Engineer: The target is the divalent ion tolerance protein CutA.

Target sequence: MYADDMSDIVTVSIACANETEAQSLTGLLVTARLAACVQSHEIRSTYRWKGGIDTANEIMLTAKTLLEKLPMLEKLVKQHHSYDVPEILAVRVAWASADYAAWLRESLEV

Starting minibinder sequence: NNGWTPAELRRELRATERRLEGFMIRYEGLQRQLKAATDGDRRARLIRQIDEVMDKIIAHTAKMARLMQLLAQ

This is the structural model for those sequences.
Amino acid sequence: MYADDMSDIVTVSIACANETEAQSLTGLLVTARLAACVQSHEIRSTYRWKGGIDTANEIMLTAKTLLEKLPMLEKLVKQHHSYDVPEILAVRVAWASADYAAWLRESLEV
Amino acid sequence: NNGWTPAELRRELRATERRLEGFMIRYEGLQRQLKAATDGDRRARLIRQIDEVMDKIIAHTAKMARLMQLLAQ
Repeated sequence: MYADDMSDIVTVSIACANETEAQSLTGLLVTARLAACVQSHEIRSTYRWKGGIDTANEIMLTAKTLLEKLPMLEKLVKQHHSYDVPEILAVRVAWASADYAAWLRESLEV
Repeated sequence: NNGWTPAELRRELRATERRLEGFMIRYEGLQRQLKAATDGDRRARLIRQIDEVMDKIIAHTAKMARLMQLLAQ
């Protein structure tokens, strides 16, 4: 088993109500060095809400970061997000190429 | 900040960035201290200090974003 510092790298999914919010949160995350990269794409969501089933067109953010950044990332996103309970989920990356991982860590260092 | 010249905005942006970096460094140091601390009172104080520093980081990040937006006009 070759478990090294790659276990620290995570992708974080953050659903946003619209493009304006997605751009604002992206800017904040990168500026605060909470994400090395944030990518976005349009999504269509279906979910239970207040006793019914709702559909919405949203923007999904995928942030590339480190596990240790998650407490600050969560706080920043919650303070600037329009939703009361925003989607914030992290998945640990099983593997990343060495050059990419080095760039990611350098981007997140103060 | 409305009414500032581009030079004044750039100067304030640089100052805000320096303060933000200082808080980021302090945050990392406090996290290391918390990981090493076993005393309950010390841990409680560190948790409060961490929360305060997190708020400063977030506030200065938002200020930088506003200044960059003004400079882009």

Analyst: All structures and binding effects here are inferred by computation rather than measured.

Engineer: The first mutant is T61→Y, in the binder's second helix, where threonine rests against target L28, T31 and A32. What happens?

Analyst: Computed binding goes down, so the starting design remains the current lead. No reliable bound arrangement emerges. Tyrosine's ring is probably too large for a position so close to the target helix.

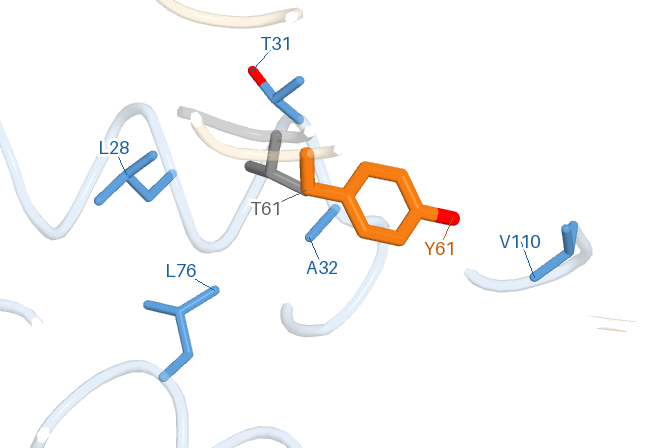
Binder replacement T61→Y is shown with the old side chain in gray, the new one in orange, and target L28, T31, A32, L76 and V110 in blue. In every panel, a dashed line is a polar contact in that particular model; some don't hold up in repeat predictions, and the text doesn't count them.

Engineer: What about I25→F, M54→Y and D55→Q together? I25, in the binder's first helix, touches target V110. In the second, M54 lies against target M72 and K75, while D55 forms a salt bridge with K75 and a hydrogen bond to Q79.

Analyst: Computed binding falls sharply, and the binder cannot be placed with confidence. Two new aromatic rings may crowd the interface, and glutamine cannot keep the salt bridge, but their effects can't be separated.

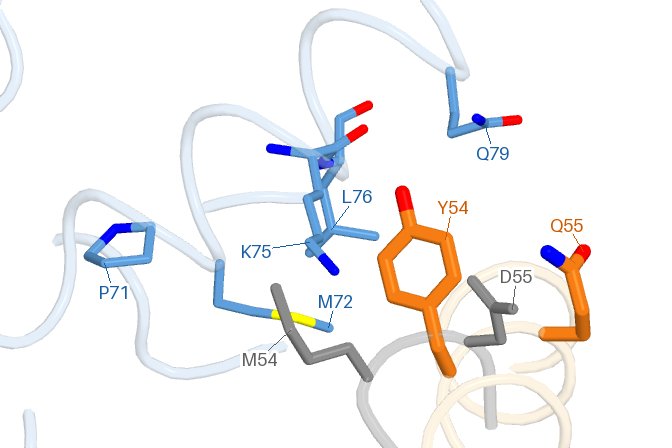
Replacements M54→Y and D55→Q appear with target P71, M72, K75, L76 and Q79.

Engineer: Binder A62, in the second helix, only grazes target L28 and H80. How does A62→V fare?

Analyst: Computed binding is essentially unchanged, so alanine stays. Valine does sit more fully against both residues, but that added contact seems to bring no net benefit.

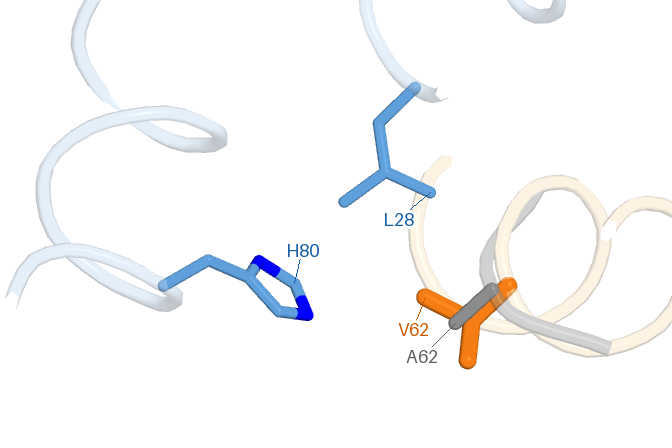
Replacement A62→V is shown beside target L28 and H80.

Engineer: Suppose binder D55, the partner of target K75 and Q79, keeps its charge through D55→E?

Analyst: That lowers computed binding and leaves the docking uncertain. Glutamate is one carbon longer, which may carry its charged group past the spot where it can engage both partners.

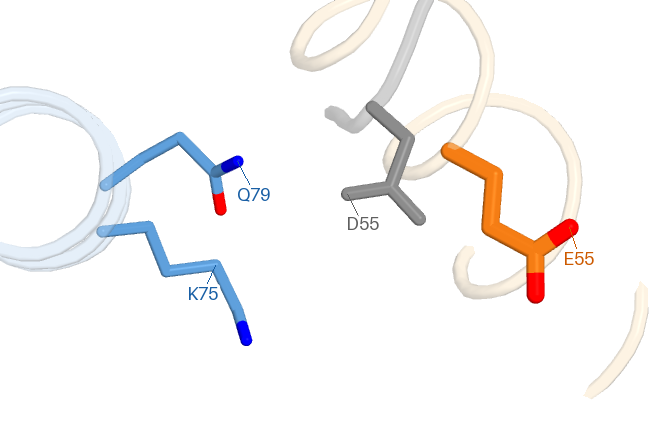
Target K75 and Q79 accompany replacement D55→E.

Engineer: Binder I58, in the second helix, nestles against target K75, L76 and Q79. What does I58→V do?

Analyst: Computed binding goes down, with no dependable model of the new contacts. Valine keeps the branched shape but has one carbon fewer, so it may not reach far enough to fill this patch.

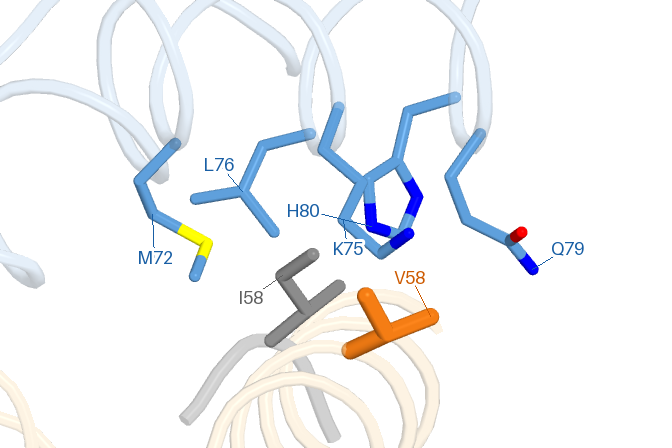
Replacement I58→V is drawn with target M72, K75, L76, Q79 and H80.

Engineer: Back at binder T61, against target L28, T31 and A32, what about T61→L?

Analyst: There is a large drop in computed binding, and no clear bound position. Leucine's hydrophobicity might seem to suit these neighbors, but like tyrosine it is bigger than threonine and probably lacks room.

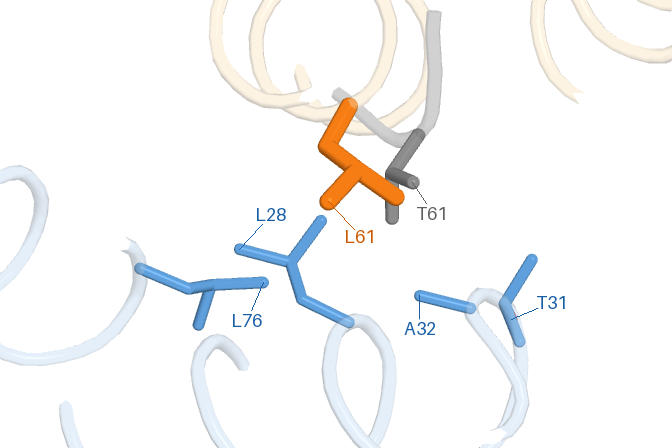
Replacement T61→L appears among target L28, T31, A32 and L76.

Engineer: The next mutant combines E21→Y, M24→L and D51→Y. On the binder's first helix, E21 brushes target R33 and V110, and M24 contacts those two and A32. On the second, D51 makes a salt bridge with target K75.

Analyst: Computed binding goes down steeply. The modelled complex is too uncertain to show new contacts. Losing the charge pair with K75 is one plausible cause, though any of the three replacements could contribute.

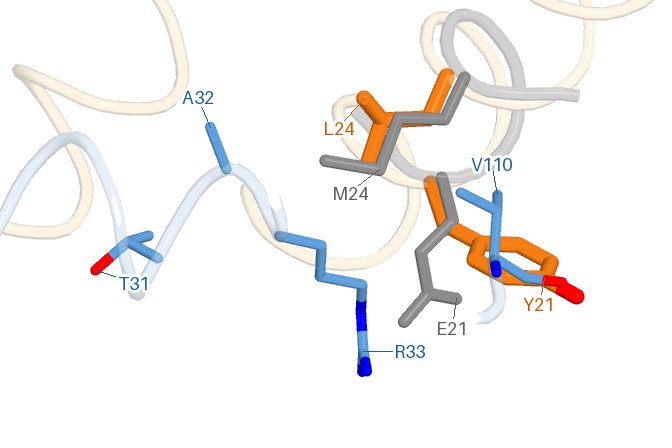
Replacements M24→L and E21→Y are shown with target T31, A32, R33 and V110.

Engineer: Binder A65, further along the second helix, just reaches target L28. What comes of A65→V?

Analyst: Computed binding goes up, and this mutant becomes the current lead. Valine settles against both L28 and T31 of the target. Its two extra methyl groups likely fill space that alanine leaves empty, extending the hydrophobic contact along the target helix.

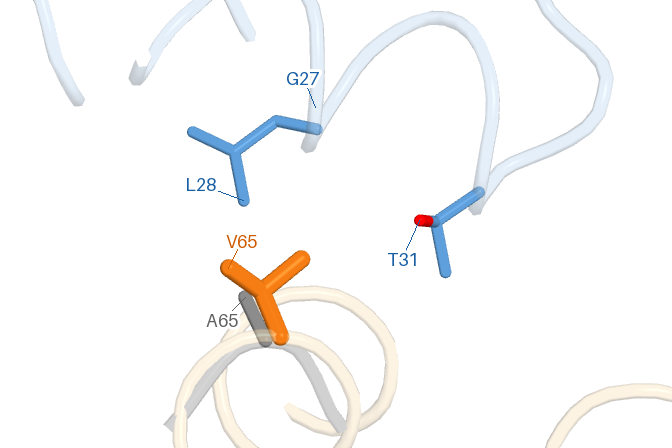
Replacement A65→V is drawn beside target G27, L28 and T31.

Engineer: And if that valine, resting on target L28 and T31, changes through V65→H?

Analyst: Computed binding declines, so valine stays. Histidine contacts target G27 and L28 but leaves T31. Elsewhere, binder M54 gains target P71 and binder I58 gains target M72, while binder D51 loses a backbone hydrogen bond with target K75. The larger, more polar ring may fit less well and shift the helix, so new contacts alone are a poor guide.

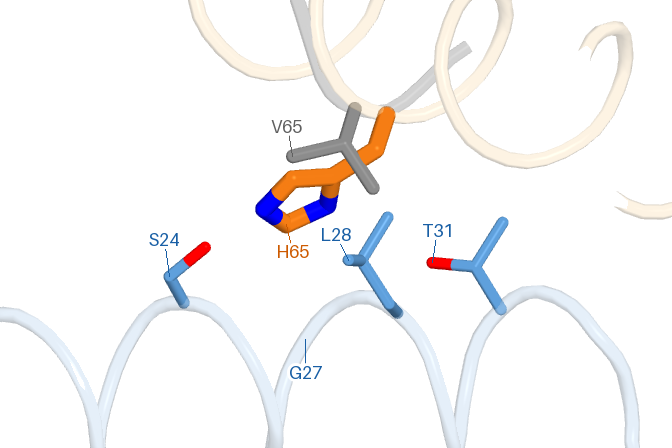
Target S24, G27, L28 and T31 are shown around replacement V65→H.

Engineer: Binder I57, in the second helix, leans on target M72. How does I57→V compare?

Analyst: It raises computed binding and joins V65 in the current lead. Valine still touches target M72, and neighboring binder I58 now reaches it too. Trimming this side chain may let the helix seat more snugly around the methionine.

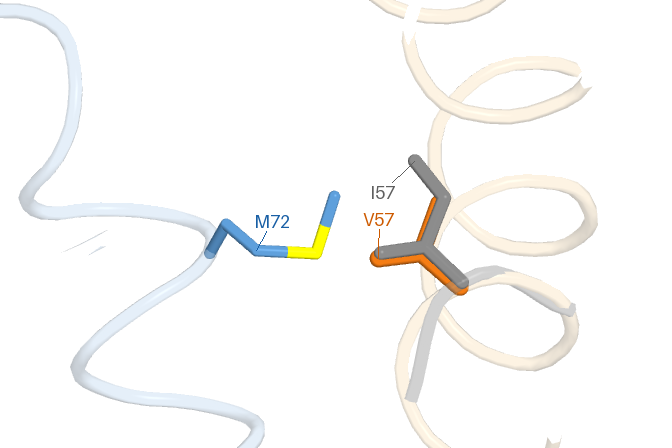
Replacement I57→V appears next to target M72.

Engineer: In the current lead, binder E21 has only a glancing contact with target V110. What does reversing its charge with E21→R do?

Analyst: Computed binding holds about level, and the replacement is not kept. Arginine lies against target V110, but also brings its positive charge near target R33. Better packing and repulsion may cancel.

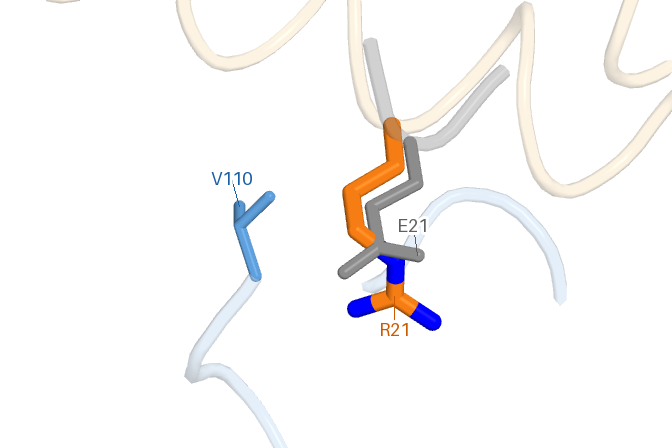
Replacement E21→R is shown with target V110.

Engineer: Binder D51 has both a salt bridge and a backbone hydrogen bond with target K75. What about D51→Q?

Analyst: Computed binding drops a long way. Glutamine finds no lasting target contact. Binder D55 also loses its hydrogen bond to target Q79, and binder I58 parts from target M72. This suggests that the charge pair helps position a whole stretch of the second helix.

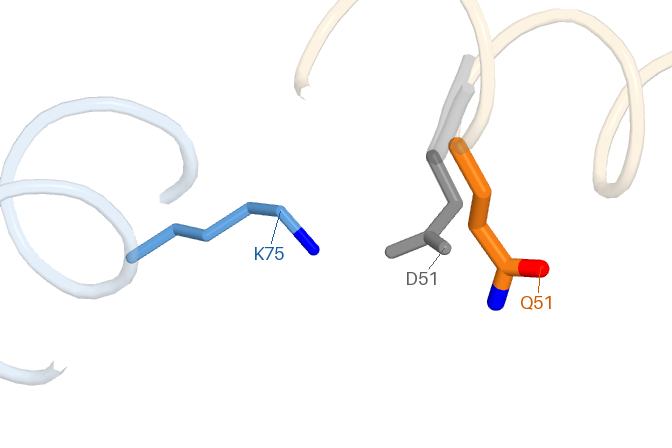
Replacement D51→Q is drawn alongside target K75.

Engineer: How does a flexible side chain do in place of binder T61, against target L28, T31 and A32, with T61→M?

Analyst: Computed binding plunges, and no trustworthy complex is predicted. Tyrosine, leucine and methionine differ in shape and flexibility, yet all exceed threonine in size. Limited space is the simplest inference that covers all three.

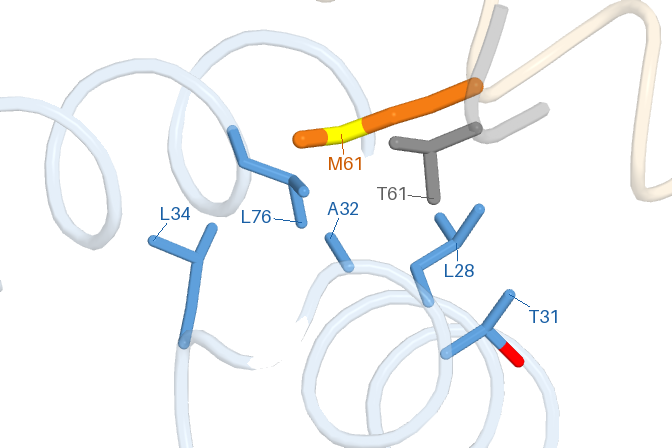
Replacement T61→M appears with target L28, T31, A32, L34 and L76.

Engineer: Binder I58 now touches target M72, K75, L76 and Q79. What follows from I58→Q?

Analyst: A steep fall in computed binding, with the binder's placement unresolved. Glutamine would put a polar amide where a hydrocarbon meets methionine and leucine, which is costly without hydrogen-bond partners. Taken with the valine mutant, this suggests the position needs both hydrophobicity and enough bulk.

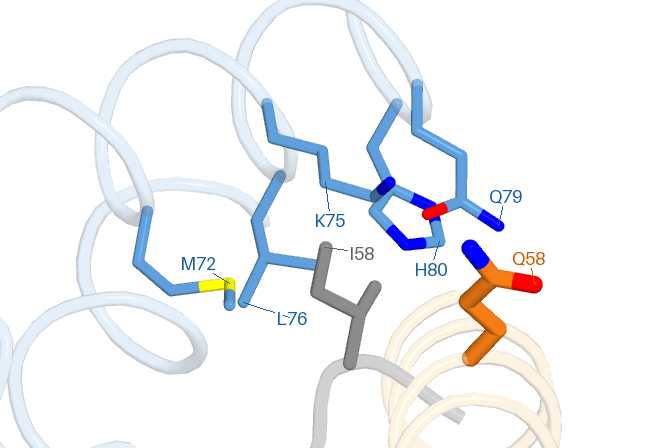
Target M72, K75, L76, Q79 and H80 are drawn around replacement I58→Q.

Engineer: On the binder's first helix, L20 skims target T31. What is the effect of L20→W?

Analyst: Computed binding rises, so W20 enters the current lead alongside V57 and V65. Tryptophan lies across target A32, R33 and V110, while binder I25 gives up its contact with V110. The broad ring probably covers surface that leucine cannot reach, outweighing that loss.

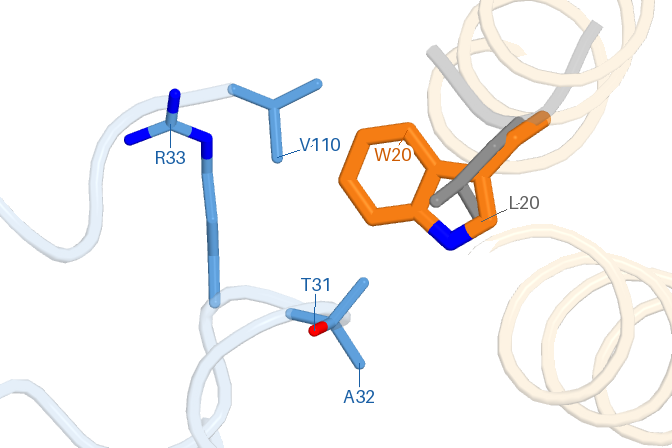
Replacement L20→W is shown near target T31, A32, R33 and V110.

Engineer: What about E21→R, M24→V and Q31→R together, all on the binder's first helix? At this point M24 touches only target V110, and neither E21 nor Q31 has a consistent target contact.

Analyst: Computed binding goes up, and all three are carried forward. Binder R21 and V24 both contact target V110, binder R31 hydrogen-bonds to the backbone of target E68, and binder M54 picks up target P71. The new hydrogen bond may help, as may a smaller residue beside binder W20, but no single replacement can take the credit. E21→R alone makes little difference in the earlier mutant, which lacks W20.

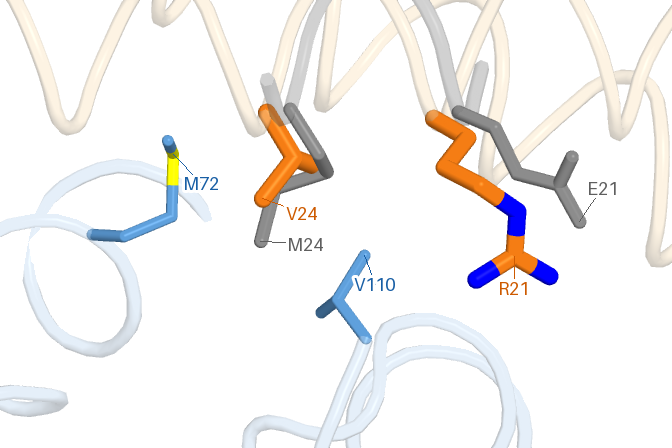
Replacements M24→V and E21→R appear with target M72 and V110.

Engineer: Which design comes out best overall?

Analyst: That last mutant, carrying L20→W, E21→R, M24→V, Q31→R, I57→V and A65→V. Its computed binding is far above the starting design's, and its interface is predicted with confidence.

Final sequence: NNGWTPAELRRELRATERRWRGFVIRYEGLRRQLKAATDGDRRARLIRQIDEVMDKVIAHTAKMVRLMQLLAQ

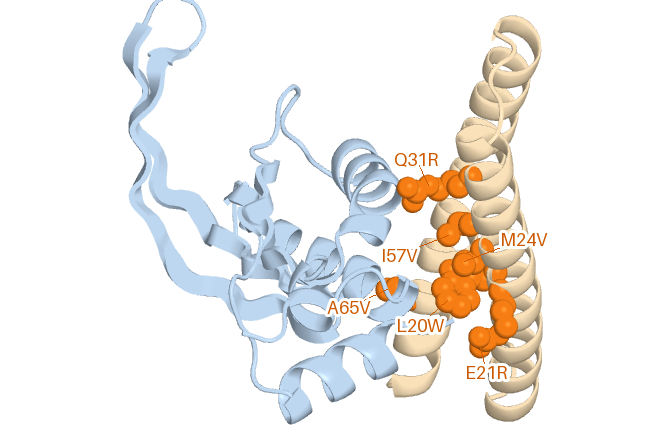
The whole final complex shows the target in pale blue and the binder in pale orange, with side chains that differ from the start as orange spheres.

Engineer: So what does this target want from a binder?

Analyst: The predictions favor a second helix that closely fits two helical patches on the target. At the patch running from target P71 to Q79, they favor aspartates at binder positions 51 and 55, both paired with target K75. Beside these sit hydrophobic binder residues: methionine at 54, a compact valine at 57 and a full isoleucine at 58. At the patch formed by target L28, T31 and A32, they favor a small threonine at binder position 61 and valine at 65, while valine at 62 adds little.

On the first helix, the predictions favor a broad aromatic side chain at 20, covering target A32, R33 and V110. Binder R21, V24 and R31 are supported only as a set. Binder Y27, M64 and M68 also touch the target, but no mutant tests them.

The changes to avoid, on these predictions, are enlarging binder position 61, shortening 58 or making it polar, neutralizing 51, lengthening the acid at 55 and putting histidine at 65. Both combinations that introduce two aromatic rings at once are also strongly disfavored.